# Substitutions in a minibinder against a Chloroflexota HNH endonuclease

The binder covers a surface of an HNH endonuclease from Chloroflexota that comprises the N-terminal strand, the end of a nearby helix and the C-terminal residues. The target sequence may represent one domain of the protein.

Target sequence: MKFKLIRPTLETPFHIDWAWFDRNHLNAESFVRGQLCYSCHQRFEKGLAVEEVDHIDPETGEVIRMDSLRESILAHCQMQPDYLAPDVPVMQAILRVFLANNNQPLTAVGLSQRLRRSDAETLLRLLTASGVQNGVVPVKL

Starting binder: SEEEFEELVDESADALYDYLGPEAESKEELREFFREAFENADDMEELYEFADARFAGNELARNAARNQIDMYEEVEEDQ

A model of the two together, with the target as the first chain:
């Protein structure tokens, strides 16, 4: 059985591939820090530790272990009115969408619905135009 | 289809050629690499191994090739 590669479509789910950062000698933690809102960024700059914490899913009550950076985004940063504002560069906004939904896969259509600033065809072109950006890639088998 | 395969090969070679510049690799050399890799690899890890071997000693080219491979959707052909 052979696999093959195809060009992504509007039906292709994307996500952040954390291994991409390692392969490219990039620090994923630094990228996540860049997506903190101002107040959370200041807290970590003033010494709040990056450590594993509990996050309670507000819909299910499930307790999830995650690092405090991602938890801050889920619990606070994503709720800020300017988090996905139109002045956020589009590729950064895409990264924020995935961080805000705990990296669940989204198609370009799903991204467009959440961002409300570019149509799905435009987002698909941006995601596929010039190499991988911010680790966002099609979900692999 | 053969047309879709050759389009991926051409697209990938063009992207690396544009990124690396004409003095690093010819477009035809890059096409030959992607054709060989896409034709013979059995999974994503093997594709990465093709890039690592071909561009040994040139980390910029290796990473560019890996990133180009990462942009495509993986499907199984014999479902």
């Amino acid at each position: 059985m052979k696999f093959k590669l195809i060009r992504p479509t509007l039906e292709t789910p994307f996500h952040i591939d954390w291994a991409w950062f390692d392969r490219n000698h990039l620090n994923a933690e630094s990228f996540v820090r860049g997506q903190l809102c101002y107040s959370c960024h200041q807290r970590f700059e003033k010494g709040l530790a990056v450590e594993e914490v509990d996050h309670i899913d507000p819909e299910t009550g499930e307790v999830i272990r995650m690092d405090s950076l991602r938890e801050s985004i889920l619990a606070h940063c994503q709720m800020q009115p300017d988090y996905l504002a139109p002045d956020v560069p589009v590729m950064q906004a895409i990264l924020r969408v995935f961080l805000a939904n705990n990296n669940q896969p989204l198609t370009a259509v799903g991204l467009s619905q959440r961002l409300r600033r570019s149509d799905a065809e435009t987002l698909l072109r941006l995601l596929t135009a010039s190499g991988v950006q911010n680790g966002v890639v099609p979900v692999k088998l | 289809s053969e047309e879709e395969f050759e389009e991926l090969v051409d697209e990938s070679a063009d992207a690396l050629y544009d990124y690396l510049g004409p003095e690093a690799e010819s477009k035809e050399e890059l096409r030959e690499f992607f054709r060989e890799a896409f034709e013979n690899a059995d999974d994503m890890e093997e594709l990465y191994e093709f890039a690592d071997a071909r561009f040994a000693g040139n980390e910029l080219a290796r990473n560019a090739a890996r990133n180009q491979i990462d942009m495509y959707e993986e499907v199984e052909e014999d479902q």

The 79-residue binder has four helices followed by a strand, which pairs with the target's N-terminal strand. All structures and binding outcomes are computed predictions, with no measurement behind them. Each step alters the incumbent, the best design so far, and is compared with it.

Step 1. Assessed with Asp43Thr, the binder is predicted to perform like the incumbent. Aspartate and threonine at this loop position both only graze target Phe3, so removing the charge changes little locally. Binder Glu77 gains packing against target Lys2, without evident benefit. The substitution is not kept.

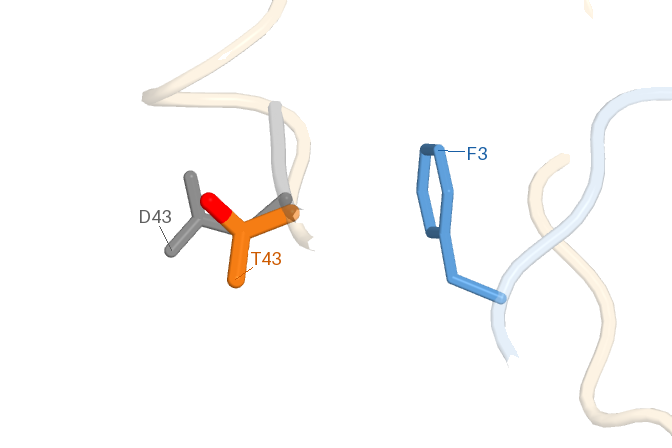
Asp43Thr beside target Phe3, with the old side chain gray, the new one orange and target residues blue. Here and below, any dashes link polar atoms that lie close in one sampled model; the text goes by what most predictions agree on, which may be fewer bonds.

Step 2. The binder with Arg66Tyr is predicted to outbind the incumbent. In helix 4, the arginine holds a positive charge close to that of target Arg23. Tyrosine packs against Arg23 instead, and binder Tyr48 gains a hydrogen bond to the same residue. The gain plausibly comes from exchanging repulsion for an aromatic surface, which suits an arginine partner. This variant becomes the incumbent.

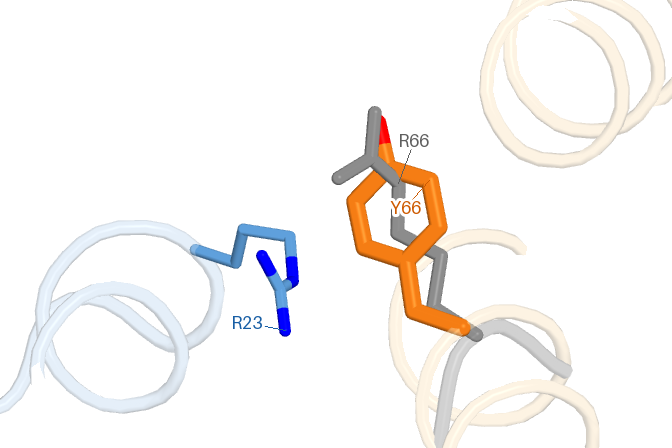
Arg66Tyr beside target Arg23.

Step 3. Within the binder, Glu29Ala + Glu32Ala + Met44Asn increases predicted affinity for the target. The two helix 2 positions make no lasting target contact before or after. In helix 3, Met44 packs against target Phe3 and Lys140, whereas asparagine only brushes Phe3. Binder Glu74 takes up packing on Lys140, while binder Tyr72 loses contact with target Ile6. No single substitution can be credited, and all three are carried forward.

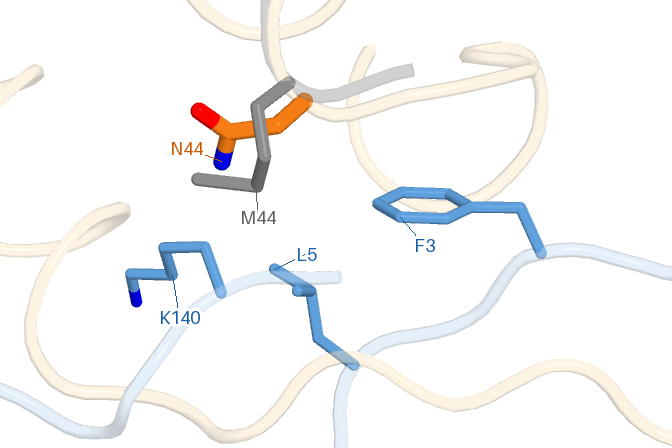
Met44Asn with target Phe3, Leu5 and Lys140.

Step 4. Assessed with Glu73Leu, the binder is predicted to underperform the incumbent. This strand position keeps its backbone pairing with target Ile6 and its packing on Ile6 and Thr12. Leucine also reaches target Pro138 but cannot reproduce the glutamate's hydrogen bond to Thr12. Next door, binder Glu74 loses its packing on target Lys140 and its hydrogen bond to the Leu141 backbone. The added nonpolar contact apparently does not offset these losses, and Glu73 stays.

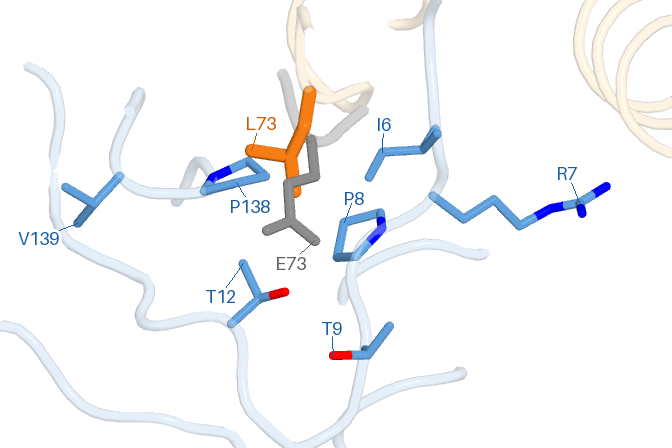
Glu73Leu with target Ile6, Thr12, Pro138 and their neighbors.

Step 5. The binder with Phe38Leu is predicted to fall far below the incumbent. Phe38, in helix 2, rests against target Leu5; leucine meets target Phe3 instead, and the binder shifts on the target. New contacts form, but binder Leu8 leaves target Ile6, binder Leu47 leaves Leu5, and binder Glu59 loses its hydrogen bond to target His25. The larger ring probably helps seat the helices, and it is retained.

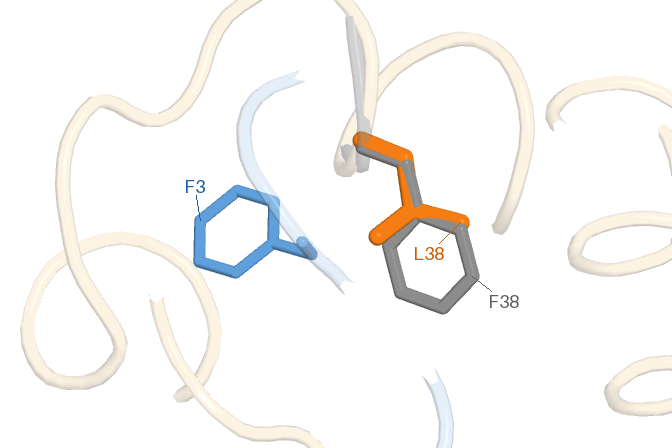
Phe38Leu near target Phe3, with the old binder superimposed on the new pose.

Step 6. Within the binder, Asn63Glu increases predicted affinity. The helix 4 asparagine lies at the edge of contact with target Arg23, Asn24 and His25. Glutamate forms a hydrogen bond to His25, probably because its longer side chain brings an acceptor within reach of the imidazole. This variant becomes the incumbent.

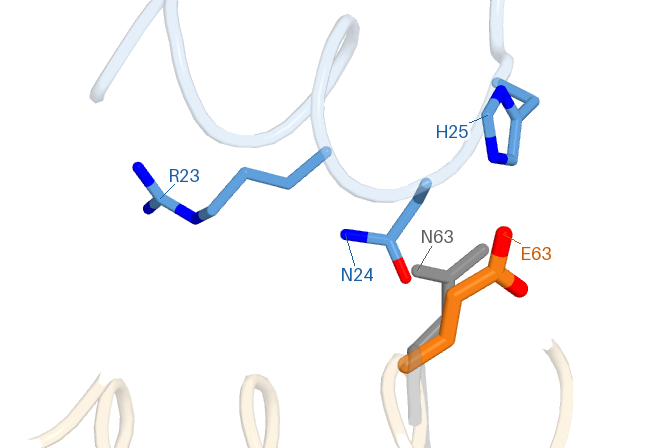
Asn63Glu with target Arg23, Asn24 and His25.

Step 7. Assessed with Asn44Leu, the binder underperforms the incumbent in the prediction. Where asparagine only skims target Phe3, leucine packs against target Lys140, and binder Glu74 loses contact with both Lys140 and target Leu5. The earlier methionine also occupied Lys140 while Glu74 did not, so a bulky nonpolar residue here may compete with the binder's own strand. Asn44 stays.

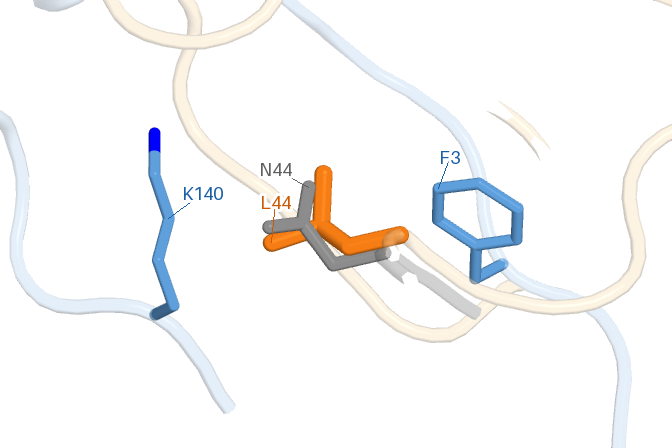
Asn44Leu with target Phe3 and Lys140.

Step 8. The binder with Leu47Trp + Glu59Tyr + Val75Asn is predicted to underperform the incumbent by a wide margin. In the incumbent, Leu47 in helix 3 packs on target Phe3 and Leu5, Glu59 in helix 4 hydrogen-bonds to target His25, and Val75 in the strand lies against target Lys4 and Ile6. The variant cannot be placed reliably, so its contacts are unknown. Crowding by tryptophan, loss of the carboxylate and asparagine's low strand propensity are all possible causes. None of the substitutions is kept.

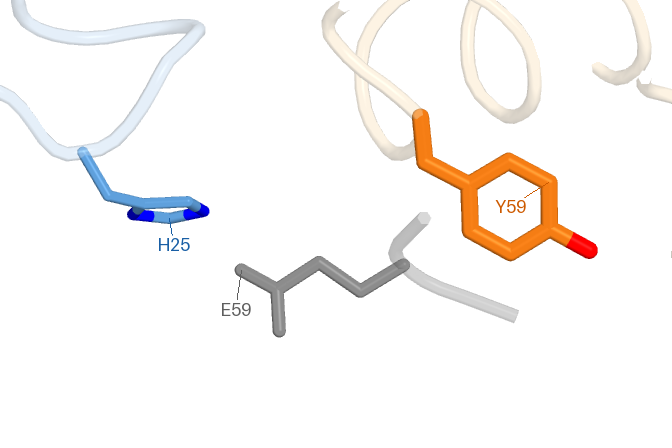
Glu59Tyr near target His25, with the variant superimposed on the earlier design's pose.

Step 9. Within the binder, Tyr48Phe + Asp70Ser + Glu74His greatly decreases predicted affinity. Phe48, in helix 3, still packs on target Arg23 but lacks the hydroxyl that bonded to it. Ser70, in helix 4, keeps a backbone hydrogen bond to target Lys140 but gives up the salt bridge to Arg23. His74, in the strand, still covers target Phe3 and Leu5 but loses Lys140 and Leu141. Each substitution removes a polar interaction, so their shares of the loss cannot be separated. The set is discarded.

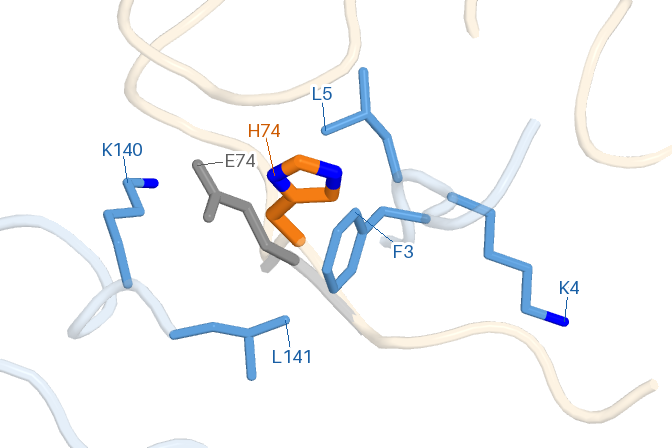
Glu74His with target Phe3, Lys4, Leu5, Lys140 and Leu141.

Step 10. Assessed with Leu47Met, the binder is predicted to perform far worse than the incumbent. Both side chains pack on target Phe3 and Leu5, so the local contacts do not explain the drop. Elsewhere, binder Glu74 leaves Leu5, Glu76 leaves target Leu141, and Glu77 loses its salt bridge to target Lys4, while binder Asp70 approaches the like charge of target Asp17. Branched leucine may support the arrangement better than flexible methionine. Leu47 stays.

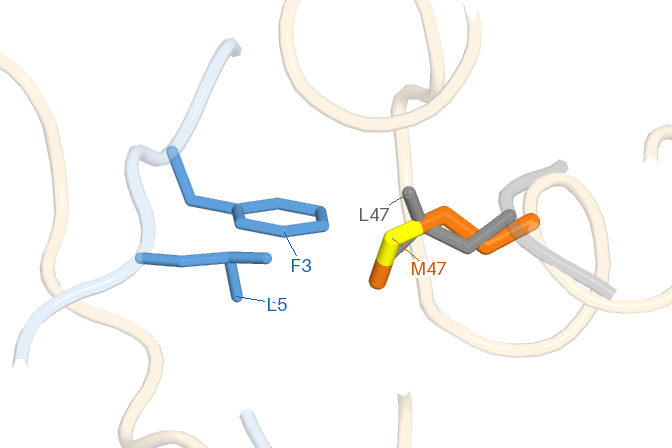
Leu47Met with target Phe3 and Leu5.

Step 11. The binder with Leu8Glu is predicted to bind much less well than the incumbent. Leu8, in helix 1, packs against target Leu5 and Ile6, and with glutamate no dependable binding arrangement emerges. A carboxylate would be costly to bury against these nonpolar side chains, which is a likely explanation. Leu8 is retained.

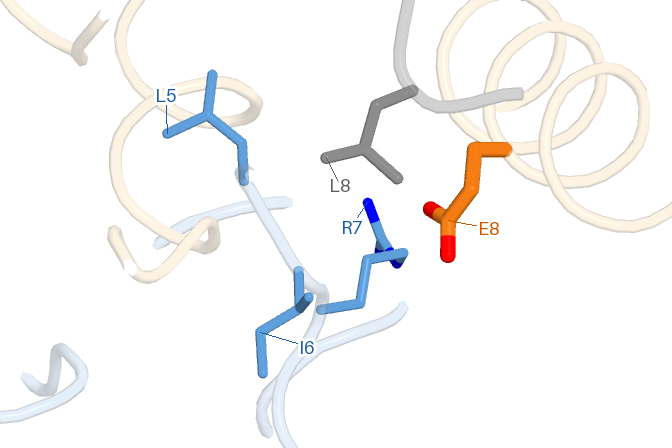
Leu8Glu with target Leu5, Ile6 and Arg7.

Step 12. Within the binder, Tyr48Gly sharply decreases predicted affinity. Tyrosine both packs against target Arg23 and hydrogen-bonds to it, whereas glycine makes no persistent target contact and may also destabilize helix 3. Binder Glu76 and Glu77 lose, respectively, packing on target Leu141 and the salt bridge to target Lys4. This step isolates the value of the whole tyrosine side chain, though not of its hydroxyl alone. Tyr48 stays.

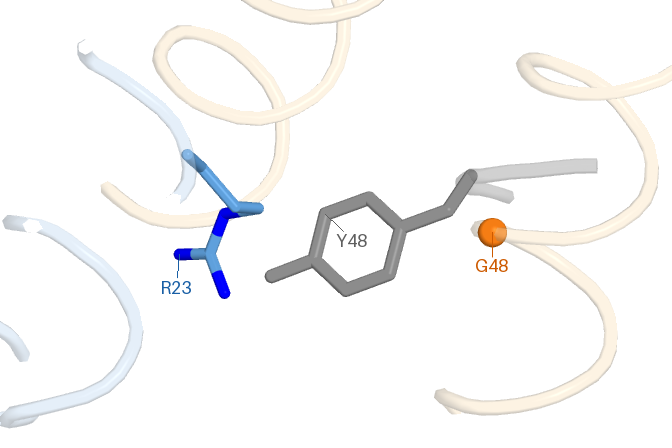
Tyr48Gly beside target Arg23.

Step 13. Assessed with Phe38Leu, now in the presence of Glu63, the binder is predicted to underperform the incumbent substantially. As in step 5, the position trades target Leu5 for Phe3 and the binder moves. The same contacts disappear, from binder Leu8, Leu47 and Glu59 to target Ile6, Leu5 and His25, respectively. The recurrence supports a positioning role for the phenylalanine, which is kept.

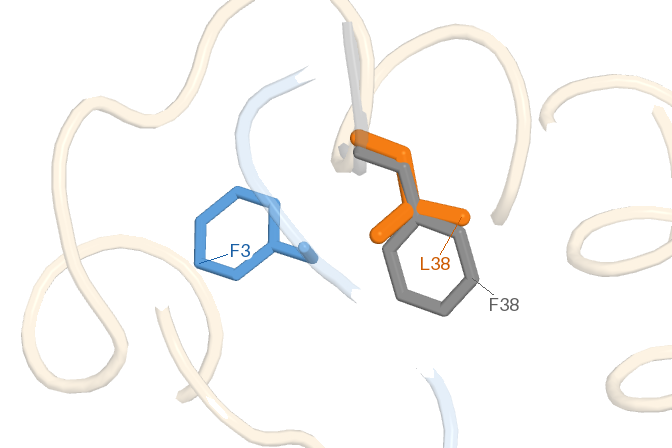
Phe38Leu and target Phe3, with the old binder overlaid on the new pose.

Step 14. The binder with Glu77Gln is predicted to underperform the incumbent. Both residues pair through the backbone with target Lys2, but the glutamate also packs against target Lys4 and forms a salt bridge with it. Glutamine does neither despite its similar size, which suggests that charge holds this side chain against the lysine. Glu77 stays.

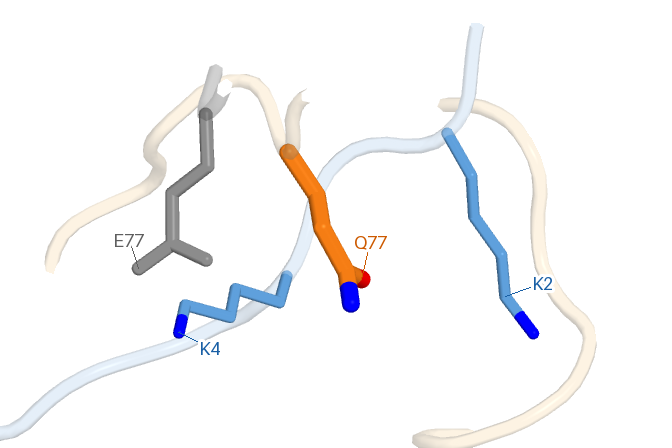
Glu77Gln with target Lys2 and Lys4.

Step 15. Within the binder, Asp78Lys leaves predicted affinity about the same. The position lies in the tail beyond the strand, and either side chain packs against target Met1. Neither forms a salt bridge with the target, which may be why charge reversal is tolerated here. The incumbent is unchanged.

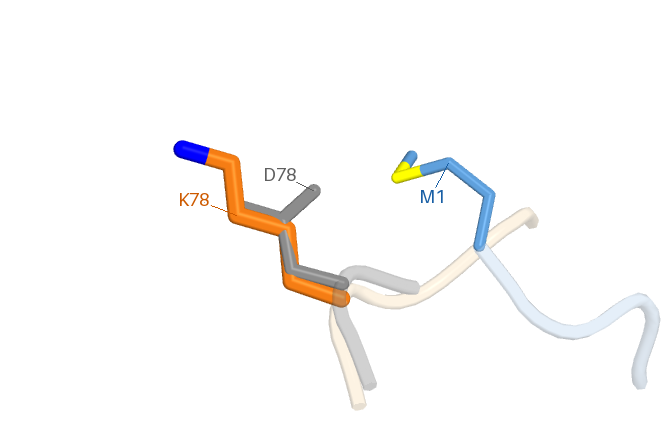
Asp78Lys beside target Met1.

Step 16. Assessed with Asp70Glu, the binder is predicted to fall well short of the incumbent. Glutamate preserves the salt bridge to target Arg23 and the backbone hydrogen bond to target Lys140, but its charge comes close to target Asp17. Binder Tyr48 also loses its packing and hydrogen bond with Arg23, and binder Glu76 leaves target Leu141. The extra methylene appears to introduce repulsion and disturb the group around Arg23. Asp70 is retained.

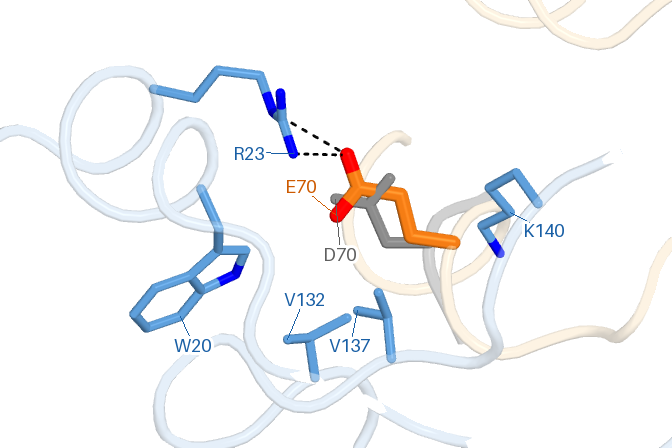
Asp70Glu with target Trp20, Arg23, Val132, Val137 and Lys140.

Step 17. The binder with Asp43Phe + Leu47Ala + Glu76Gln is predicted to bind far less well than the incumbent. Before substitution, Asp43 grazes target Phe3, Leu47 packs on Phe3 and Leu5, and Glu76 in the strand lies against target Met1 and Leu141. The variant has no trustworthy placement on the target. Shortening Leu47 is a plausible cause, given step 10, but the other substitutions may contribute. None is kept.

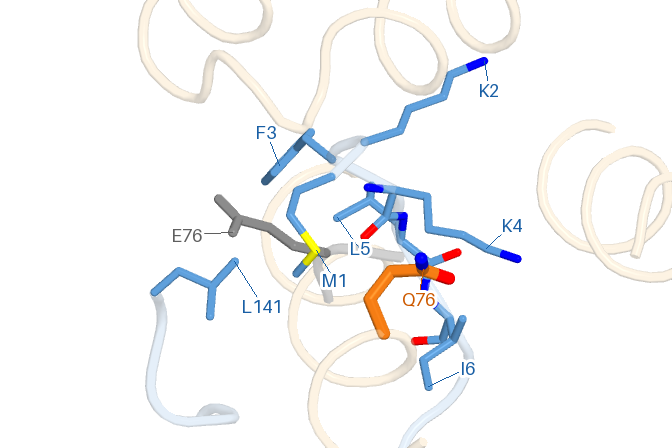
Glu76Gln near target Met1 through Ile6 and Leu141, with the variant superimposed on the earlier design's pose.

The best design overall is the incumbent from step 6, carrying Glu29Ala + Glu32Ala + Met44Asn + Asn63Glu + Arg66Tyr. It is predicted to bind far better than the starting binder, and its interface is modeled with confidence.

Final binder: SEEEFEELVDESADALYDYLGPEAESKEALRAFFREAFENADDNEELYEFADARFAGNELAREAAYNQIDMYEEVEEDQ

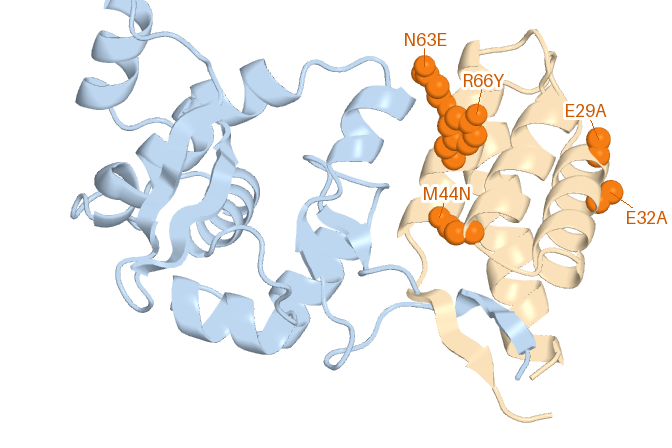
The final complex, with the target pale blue, the binder pale orange and side chains that differ from the start shown as orange spheres.

Along the target's N-terminal strand, the predictions favor backbone pairing by binder residues 73, 75 and 77, supported by a closely fitted nonpolar surface. Binder Leu8, Phe38 and Leu47 cover target Phe3, Leu5 and Ile6. A charge at position 8 is strongly disfavored, as are even the conservative Phe38Leu and Leu47Met. On the binder's strand, glutamate is preferred at 73, where it hydrogen-bonds to target Thr12, and at 77, where it pairs with target Lys4. Binder Glu74 reaches target Lys140 and Leu141, and asparagine at 44 fares better than leucine, perhaps by leaving it room.

Around target Arg23, the predictions favor tyrosines at binder positions 48 and 66 and the short acid Asp70. They disfavor arginine at 66, glycine at 48 and the longer glutamate at 70, which approaches target Asp17. Target His25 is served by hydrogen-bonding side chains, with glutamate preferred to asparagine at binder position 63 alongside Glu59. Binder positions 43 and 78 each tolerate the single substitution tested. Elsewhere, the predictions favor preserving side-chain shape and polar partners, since added packing does not by itself improve a design.